# A nanobody on the helical face of GTP cyclohydrolase III

The starting design was a 124-residue nanobody set against a mostly helical patch of GTP cyclohydrolase III from Nitrososphaerota. Nothing here was measured: the structures were computed, and every binding outcome was inferred from them.

Target: MIQLTIIRIEGYGPWTLTLGYDREAQLQMLQARIYHDVQRLFHEKDCLVYFNRFDEYFAITNGVTVAQHAEIAHALAILYNDLKMSMAIGAGKTALEASMSAYNARKENRLADEKARIFGSAAASGETSAQIMHIDVDSSTKLTGRLSPYEVTALVMKLYGRLAEEFLKLDALTFFLGGDNFMVISNGVTGAQADEVIKKVTAGLDVKFNCGIGIGKNGRRAAEAATKALDTIRDMRDEGKIQTIYEIRC

Starting nanobody: QVQLVESGGGLVQAGGSLKVSCAASGRTDSIVAMAWFRQAPGKEREFVSGIIGDSFTLYADSVKGRFTISRDNTKNTVSLQMDSLKPEDTAVYYCAALVTDDDSDDYNSYKRYWGQGTQVTVSS

Predicted structure:
């Protein structure tokens, strides 16, 4: 069982129109500050947050209660005077199931906390785990030695689109981390299935991926495990063993 | 309505300590968070520290480890203990209260109330 929370800035589009014509730099700085604060507040409760759109974040919230979500909502309200936020909590066996549960709770107006605008319900205690894949382009691909900066960007955006599409068929949600790094919320996806996706996505391209799989009781621990798995892939190469996918449980 | 009254500001030497307090009155049972902001001359008002509910505390990076926010048992008074003060801490310190807006008709609106501020001056 994975629990996801979708954090949304209400009325973001209309609100940006109140900022005048010289708003672009202000909006970019504000968006970076919001993501920083959302990540920090959830990370203190052992969560991990992914940016999806300027007005929407996905958080892995295994073990976080409605009351703890309300604490975060109030913290964001004190930090951001002009912005109104909502949170939708969902759970499922896969990331897609959990995200759809959260989406439907908001759509159907199923409130868990009206004053903090929290929808859905926190999962009952029990067997919970988060599975994350951290995928990067292997250095042997030598992207920066062969392509200009924007040519690298175009290739990376193509790879992101292919990864997102193929992993969605497995009920997994893919997020772009910047550079050549991707994160997948991948509960229910096996290493063999991940290998098949990677092979399909890179077919016809001169690109090699590494995939570190992390499994933990919450988002923070799963992310630590995924990072350690990527580092282990690099250590194995230093010892002469080629490994592209590696899994760590914590 | 919520009214906020700050106290405890003053002049202190660098490295010294000072405590500012904020007393809330009026409809205080609707307060979900209380916070301190500060504004130095020529600068924008910036967040310093906050307390949400009974014990969830926040600190700006510039004050973490030096400042401690606390709330009394009535939850109507919030204090900021400021230790290891630096000249750059010189500012007017404002208390803020975040209140859920019972008069809003379409979503969880918050209202923010401000005190009049208290001057803190840290000399070299």
């Amino acid at each position: 069982m994975i629990q996801l929370t979708i954090i949304r800035i209400e009325g973001y589009g209309p609100w940006t129109l109140t900022l005048g014509y010289d708003r672009e730099a202000q909006l970019q700085m504000l968006q970076a500050r919001i993501y920083h604060d959302v990540q920090r507040l959830f990370h203190e409760k052992d969560c991990l947050v992914y940016f999806n759109r300027f007005d929407e974040y996905f958080a892995i919230t295994n073990g976080v209660t409605v009351a703890q979500h309300a604490e975060i909502a109030h913290a964001l309200a004190i930090l951001y005077n002009d912005l109104k936020m909502s949170m939708a909590i969902g759970a499922g066996k896969t990331a897609l199931e959990a995200s759809m549960s959260a989406y439907n709770a908001r759509k159907e107006n199923r409130l868990a906390d009206e004053k903090a605008r929290i929808f859905g319900s926190a999962a009952a205690s029990g067997e919970t785990s988060a599975q994350i894949m951290h995928i990067d382009v292997d250095s042997s691909t030598k992207l920066t030695g062969r392509l200009s900066p924007y040519e690298v960007t175009a290739l990376v955006m193509k790879l992101y689109g292919r990864l997102a599409e193929e992993f969605l068929k497995l009920d997994a949600l893919t997020f772009f981390l910047g550079g050549d790094n991707f994160m997948v919320i991948s509960n229910g996806v096996t290493g063999a299935q991940a290998d098949e996706v990677i092979k399909k996505v890179t077919a016809g391209l001169d690109v090699k991926f590494n995939c570190g799989i992390g499994i933990g009781k919450n988002g923070r621990r799963a992310a630590e495990a995924a990072t350690k798995a990527l580092d282990t892939i690099r250590d194995m190469r230093d010892e002469g063993k080629i490994q592209t996918i590696y899994e760590i449980r914590c | 309505q919520v009214q906020l009254v700050e106290s405890g500001g003053g002049l202190v030497q660098a490295g010294g300590s000072l405590k500012v307090s904020c007393a809330a009155s009026g409809r205080t049972d609707s307060i979900v968070a209380m916070a301190w902001f500060r504004q130095a001359p020529g600068k924008e008002r910036e967040f310093v520290s906050g307390i949400i509910g009974d014990s969830f505390t926040l600190y700006a990076d510039s004050v973490k480890g030096r400042f401690t926010i606390s709330r009394d048992n009535t939850k109507n008074t919030v204090s900021l203990q400021m230790d290891s003060l630096k000249p750059e801490d010189t500012a007017v310190y404002y208390c803020a209260a975040l209140v859920t807006d019972d008069d809003s008709d379409d979503y969880n609106s918050y209202k923010r109330y401000w005190g009049q501020g208290t001057q803190v001056t840290v000399s070299s």

Numbering runs sequentially along each chain, without an antibody scheme. The binder's three CDR loops converged on the target helix running from Glu71 to Leu79. CDR2 also reached the target's Leu41 and Lys45, while CDR3 extended to Asn81 and the stretch from Lys115 to Arg117.

## CDR3 at the rim and center

What Asn108Asp did to predicted binding was leave it about as it was. This CDR3 residue traded the target's Ala116 and Arg117 for Lys84, while the binder's Ser109 picked up Lys115. The rearranged contacts brought no evident advantage, and Asn108 stayed.

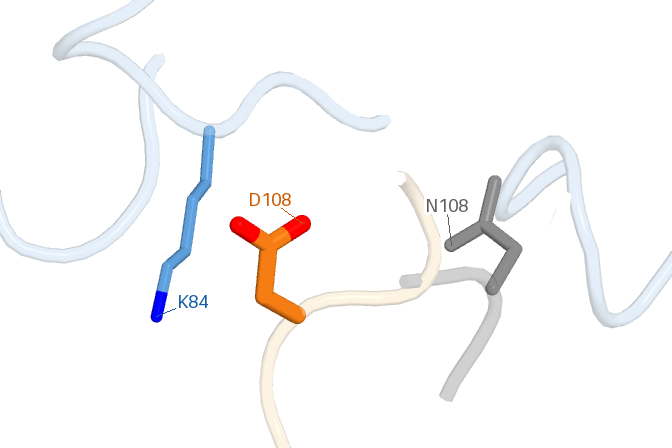
Asn108Asp near target Lys84, with the old binder laid onto the new pose, the old side chain gray, the new one orange and target residues blue. In every panel, a dashed line is a polar contact in that particular model; the discussion ignores those that don't recur across predictions.

The Leu98Ser form was predicted to grip far less tightly. Leu98, in CDR3, had rested against the target's Ala77 and Ile78, and with serine no reliable pose emerged. This design apparently depended on that nonpolar contact.

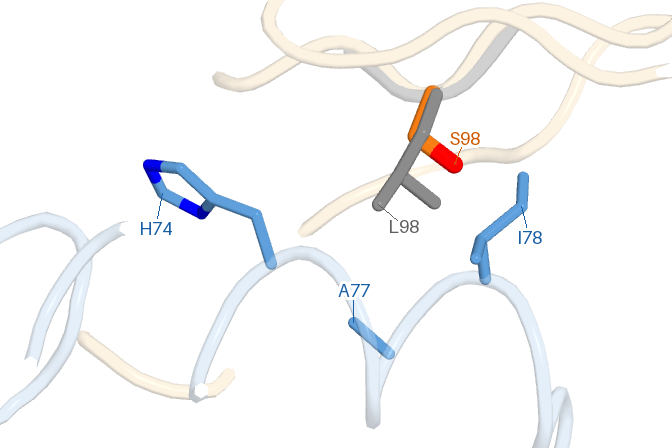
Leu98Ser laid onto the earlier pose, with target His74, Ala77 and Ile78.

## CDR2 and CDR3 across the helical face

Within the binder, Leu58Ile/Thr100Ile increased predicted affinity, giving a new working design. Position 58, in CDR2, shifted from the target's Ala75 to Leu79. Position 100, in CDR3, stayed against Lys115, whose hydrocarbon stem may suit isoleucine. Neither mutation was tested alone, so the credit belonged to the pair.

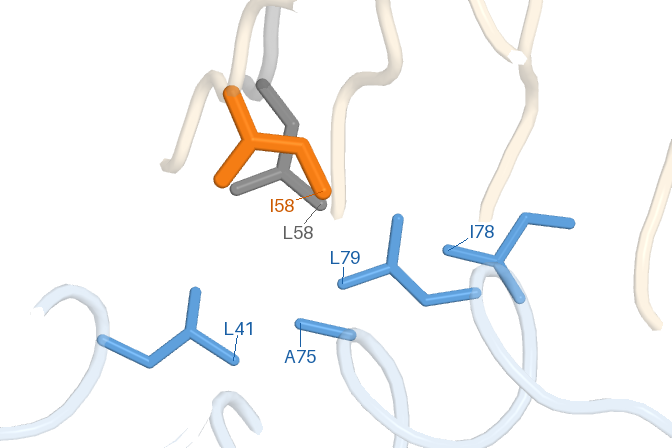
Leu58Ile with target Leu41, Ala75, Ile78 and Leu79.

The candidate bearing Tyr110Lys fell far below the working design in predicted binding. The CDR3 tyrosine had lain against the target's His74 and Ala77, whereas lysine yielded no dependable pose. A flexible, charged chain was probably a poor substitute for a flat ring.

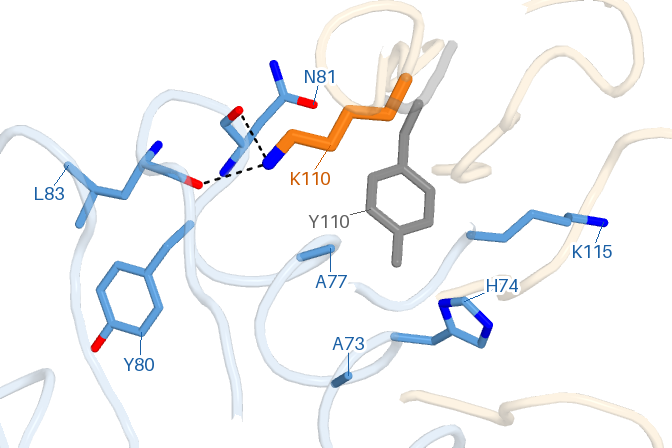
Tyr110Lys amid target residues including His74, Ala77 and Tyr80.

Phe56Tyr was flagged for a possible affinity loss and was dropped. In CDR2, Phe56 had packed against the target's Leu41, Glu44, Lys45, Glu71 and Ile72. Tyrosine hydrogen-bonded to Glu44 but left Lys45 and Ile72, and the binder's Asn108 lost a backbone bond to Lys115. The new bond apparently did not repay these losses.

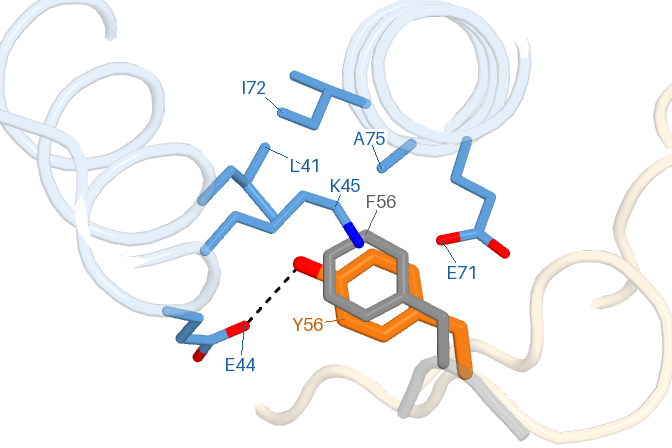
Phe56Tyr with target Leu41, Glu44, Lys45, Glu71, Ile72 and Ala75.

Tyr110Phe was likely a setback for predicted binding. The ring still met the target's His74 and Ala77, but the binder's Phe56 lost Ile72 and its Leu98 lost Ile78. The hydroxyl, bonded to His74 in the starting model though not in the working design, may have helped seat the binder. Tyrosine stayed.

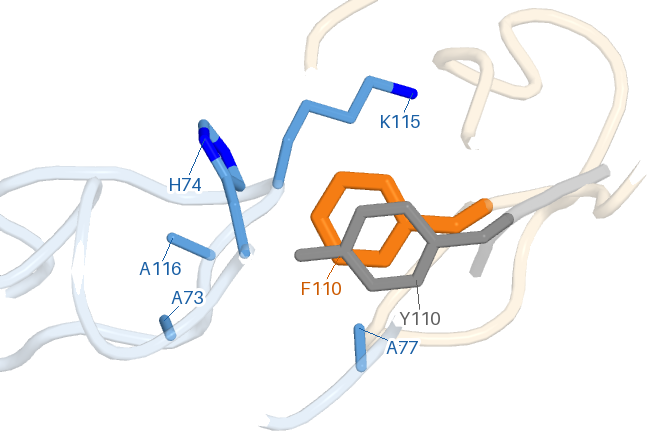
Tyr110Phe with target residues including His74 and Ala77.

## The edge around target Lys115 and Arg117

What Tyr107Ser did to predicted binding was strengthen it, and serine entered the working design. The CDR3 tyrosine had leaned on the target's Arg117, whereas serine hydrogen-bonded to it. A small polar group seemed to suit this charged edge better than a bulky ring.

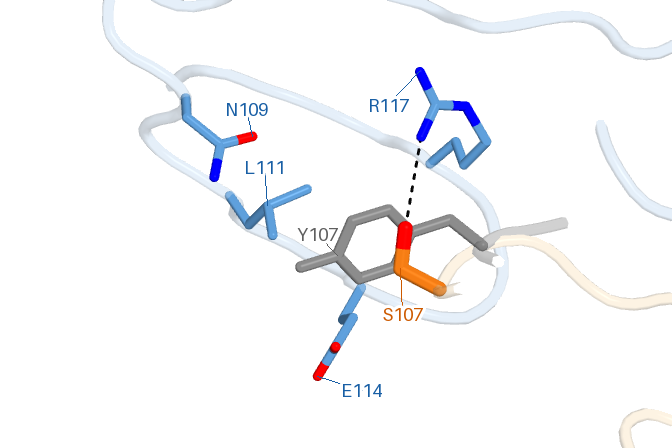
Tyr107Ser with target Asn109, Leu111, Glu114 and Arg117.

The Asp102Glu/Asn108Gly form was expected to grip about as tightly and was not kept. Asp102, in CDR3, had only grazed the target's Lys115, while the longer glutamate formed a salt bridge. Gly108 exchanged asparagine's contacts with Met85 and Arg117 for a backbone bond to Lys115. Elsewhere, the binder's Ser107 bonded to Lys84, and its Lys64 approached the like-charged Arg40. Gains and losses may have cancelled.

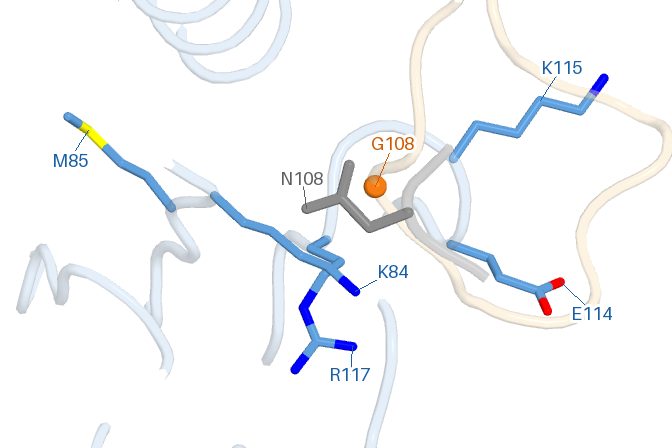
Asn108Gly with target Lys84, Met85, Glu114, Lys115 and Arg117.

Within the binder, Val32Thr/Asn108Ser decreased predicted affinity and was discarded. Thr32, in CDR1, kept valine's contact with the target's His74 but made it more polar. Ser108 gave up the bond to the Met85 backbone, touched Lys115 and bonded to Arg117, which the binder's Ser107 released. Either mutation could have been responsible.

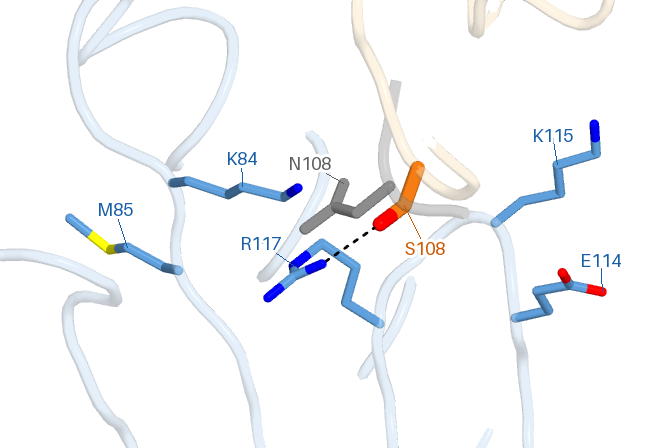
Asn108Ser with target Lys84, Met85, Glu114, Lys115 and Arg117.

## The central helix and its flanks

The candidate bearing Leu98Ser, now on the updated working design, greatly underperformed it in the predictions. Leucine had covered the target's His74, Ala77 and Ile78, and serine again left no credible pose. The mutations adopted so far had not made this packing dispensable.

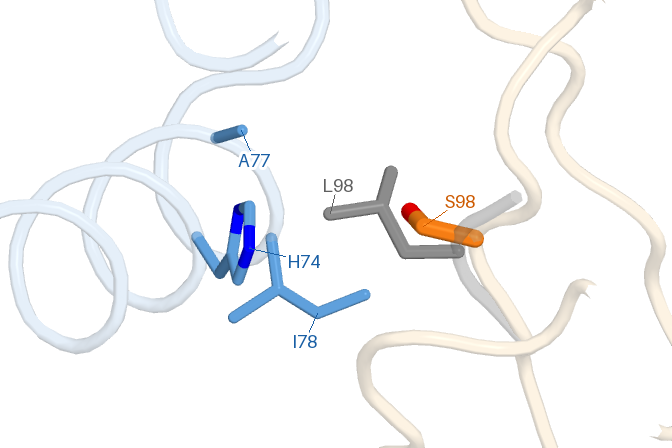
Leu98Ser overlaid on the earlier pose beside target His74, Ala77 and Ile78.

Phe56Tyr/Ser107Ala drew a flag for possible affinity loss and was set aside. Tyr56 again bonded to the target's Glu44 while losing Lys45 and Ile72. Ala107 touched Arg117 but lacked serine's hydroxyl for bonding to it. Since Phe56Tyr had already fared worse alone, alanine's share was uncertain.

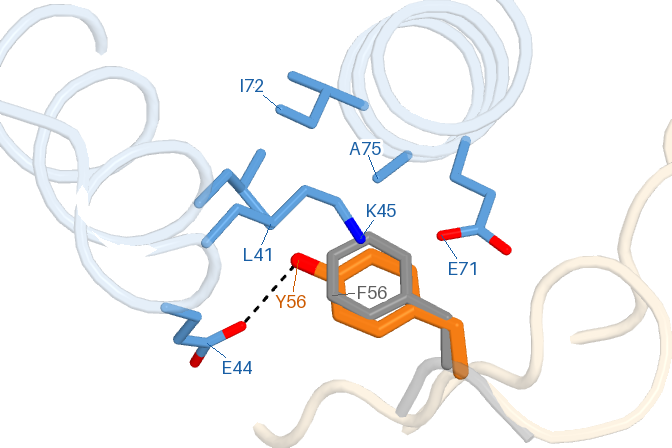
Phe56Tyr with target residues including Glu44, Lys45 and Ile72.

Ile100Pro/Asp102Ser was likely a large setback for computed binding. Proline still touched the target's Lys115, but Ser102 lost aspartate's faint contact there, and the binder's Ser107 lost its bond to Arg117. These modest changes did not explain so large a drop. Proline may have constrained CDR3, or the missing negative charge may have mattered.

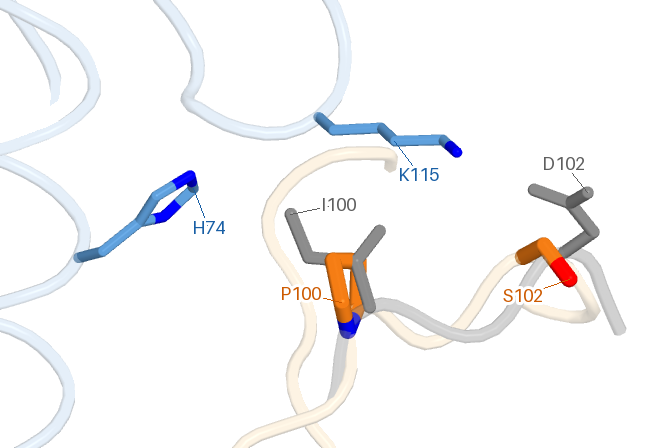
Ile100Pro/Asp102Ser with target His74 and Lys115.

## CDR2 and its neighbors on the helices

What Phe56Trp did to predicted binding was strengthen it, and it joined the working design. Tryptophan kept phenylalanine's packing on the target's Leu41, Lys45, Glu71 and Ile72, extended it to Glu44 and Ala75, and hydrogen-bonded to Glu44. Unlike tyrosine, it added that bond without surrendering packing, which plausibly explained the gain. The binder's Ser107 meanwhile lost its bond to Arg117.

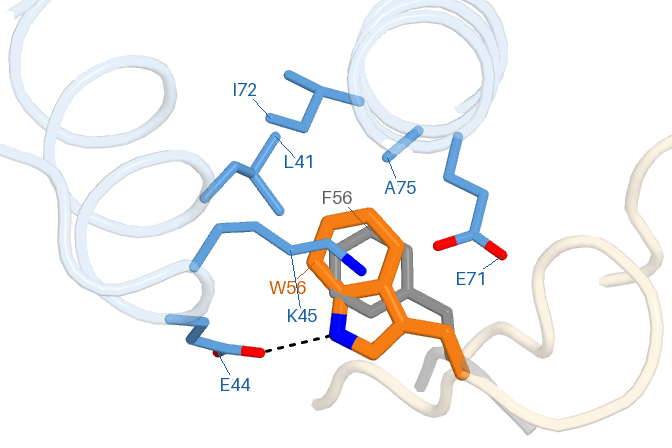
Phe56Trp with target Leu41, Glu44, Lys45, Glu71, Ile72 and Ala75.

The Leu98Ser form of this design was predicted to grip about as tightly. Serine kept the target's Ile78 but lost His74 and Ala77. The binder's Ala33, Ser107 and Tyr110 gained contacts with Ile78, Lys84 and Ala116, respectively, while Trp56 lost Ala75 and Arg112 lost its bond to Ala77. Only Trp56 distinguished this background from the previous Leu98Ser test, suggesting that it anchored the pose well enough to tolerate serine. Leucine was retained.

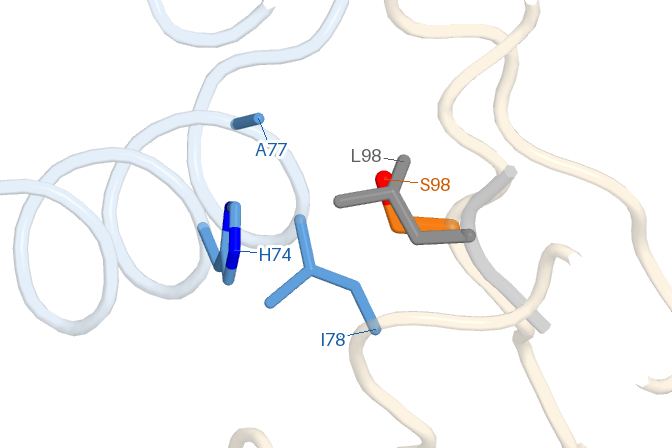
Leu98Ser with target His74, Ala77 and Ile78.

Within the binder, Tyr59Phe did not appreciably alter predicted affinity and was not adopted. The CDR2 tyrosine had scarcely reached the target's Arg40. Phenylalanine made a backbone-mediated hydrogen bond with it, while the binder's Ile52 lost His74. The hydroxyl seemed to matter little at this peripheral position.

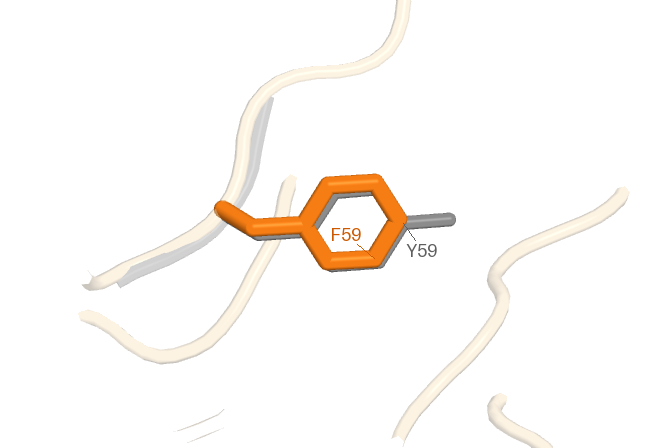
Tyr59Phe, with no target residue near enough to be drawn.

The candidate bearing Ile52Ser was predicted to fall far short of the working design. Ile52, in CDR2, had sat against the target's Glu71, His74 and Ala75, and serine gave no trustworthy pose. Even with Trp56 present, nonpolar bulk here appeared necessary.

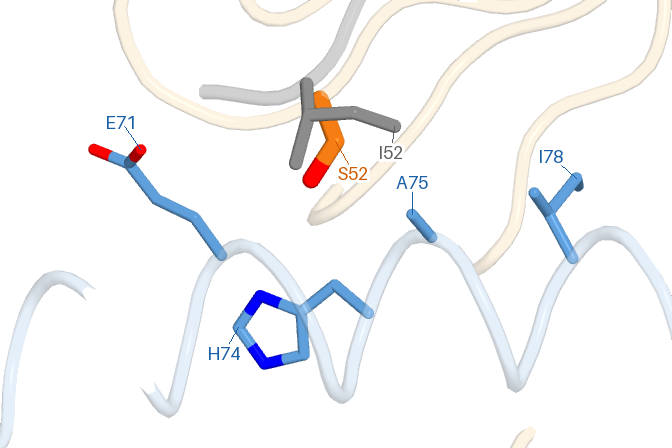
Ile52Ser with target Glu71, His74, Ala75 and Ile78.

## What the target favored

The best design carried Phe56Trp/Leu58Ile/Thr100Ile/Tyr107Ser. Its interface was confidently modelled, and its predicted binding was far better than the starting design's.

Final nanobody: QVQLVESGGGLVQAGGSLKVSCAASGRTDSIVAMAWFRQAPGKEREFVSGIIGDSWTIYADSVKGRFTISRDNTKNTVSLQMDSLKPEDTAVYYCAALVIDDDSDDSNSYKRYWGQGTQVTVSS

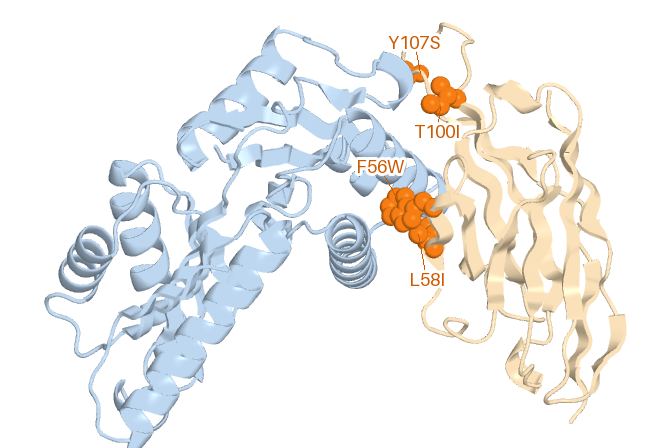
The final complex, with the target pale blue, the binder pale orange and side chains differing from the start as orange spheres.

The predictions favored close packing along the target helix from Glu71 to Leu79. On the binder, that meant a bulky nonpolar residue at 52, tyrosine at 110 against His74 and Ala77, and tryptophan at 56, bridging to the neighboring helix and bonding to Glu44. Leucine was the safer choice at 98. Val32, Ala35, Phe37 and Phe47 completed the packing, and Arg112 bonded to Asn81 and the Ala77 and Ile78 backbone, though none of these was varied alone.

At the edges, the predictions favored isoleucines at 58 and 100 as a pair, and a small polar residue at 107, although neither 58 nor 107 held a steady contact in the final model. They disfavored serine at 52, lysine or phenylalanine at 110, tyrosine at 56, the Ile100Pro/Asp102Ser and Val32Thr/Asn108Ser pairs, and serine at 98 without Trp56. Above all, they argued against buying a hydrogen bond at the cost of packing.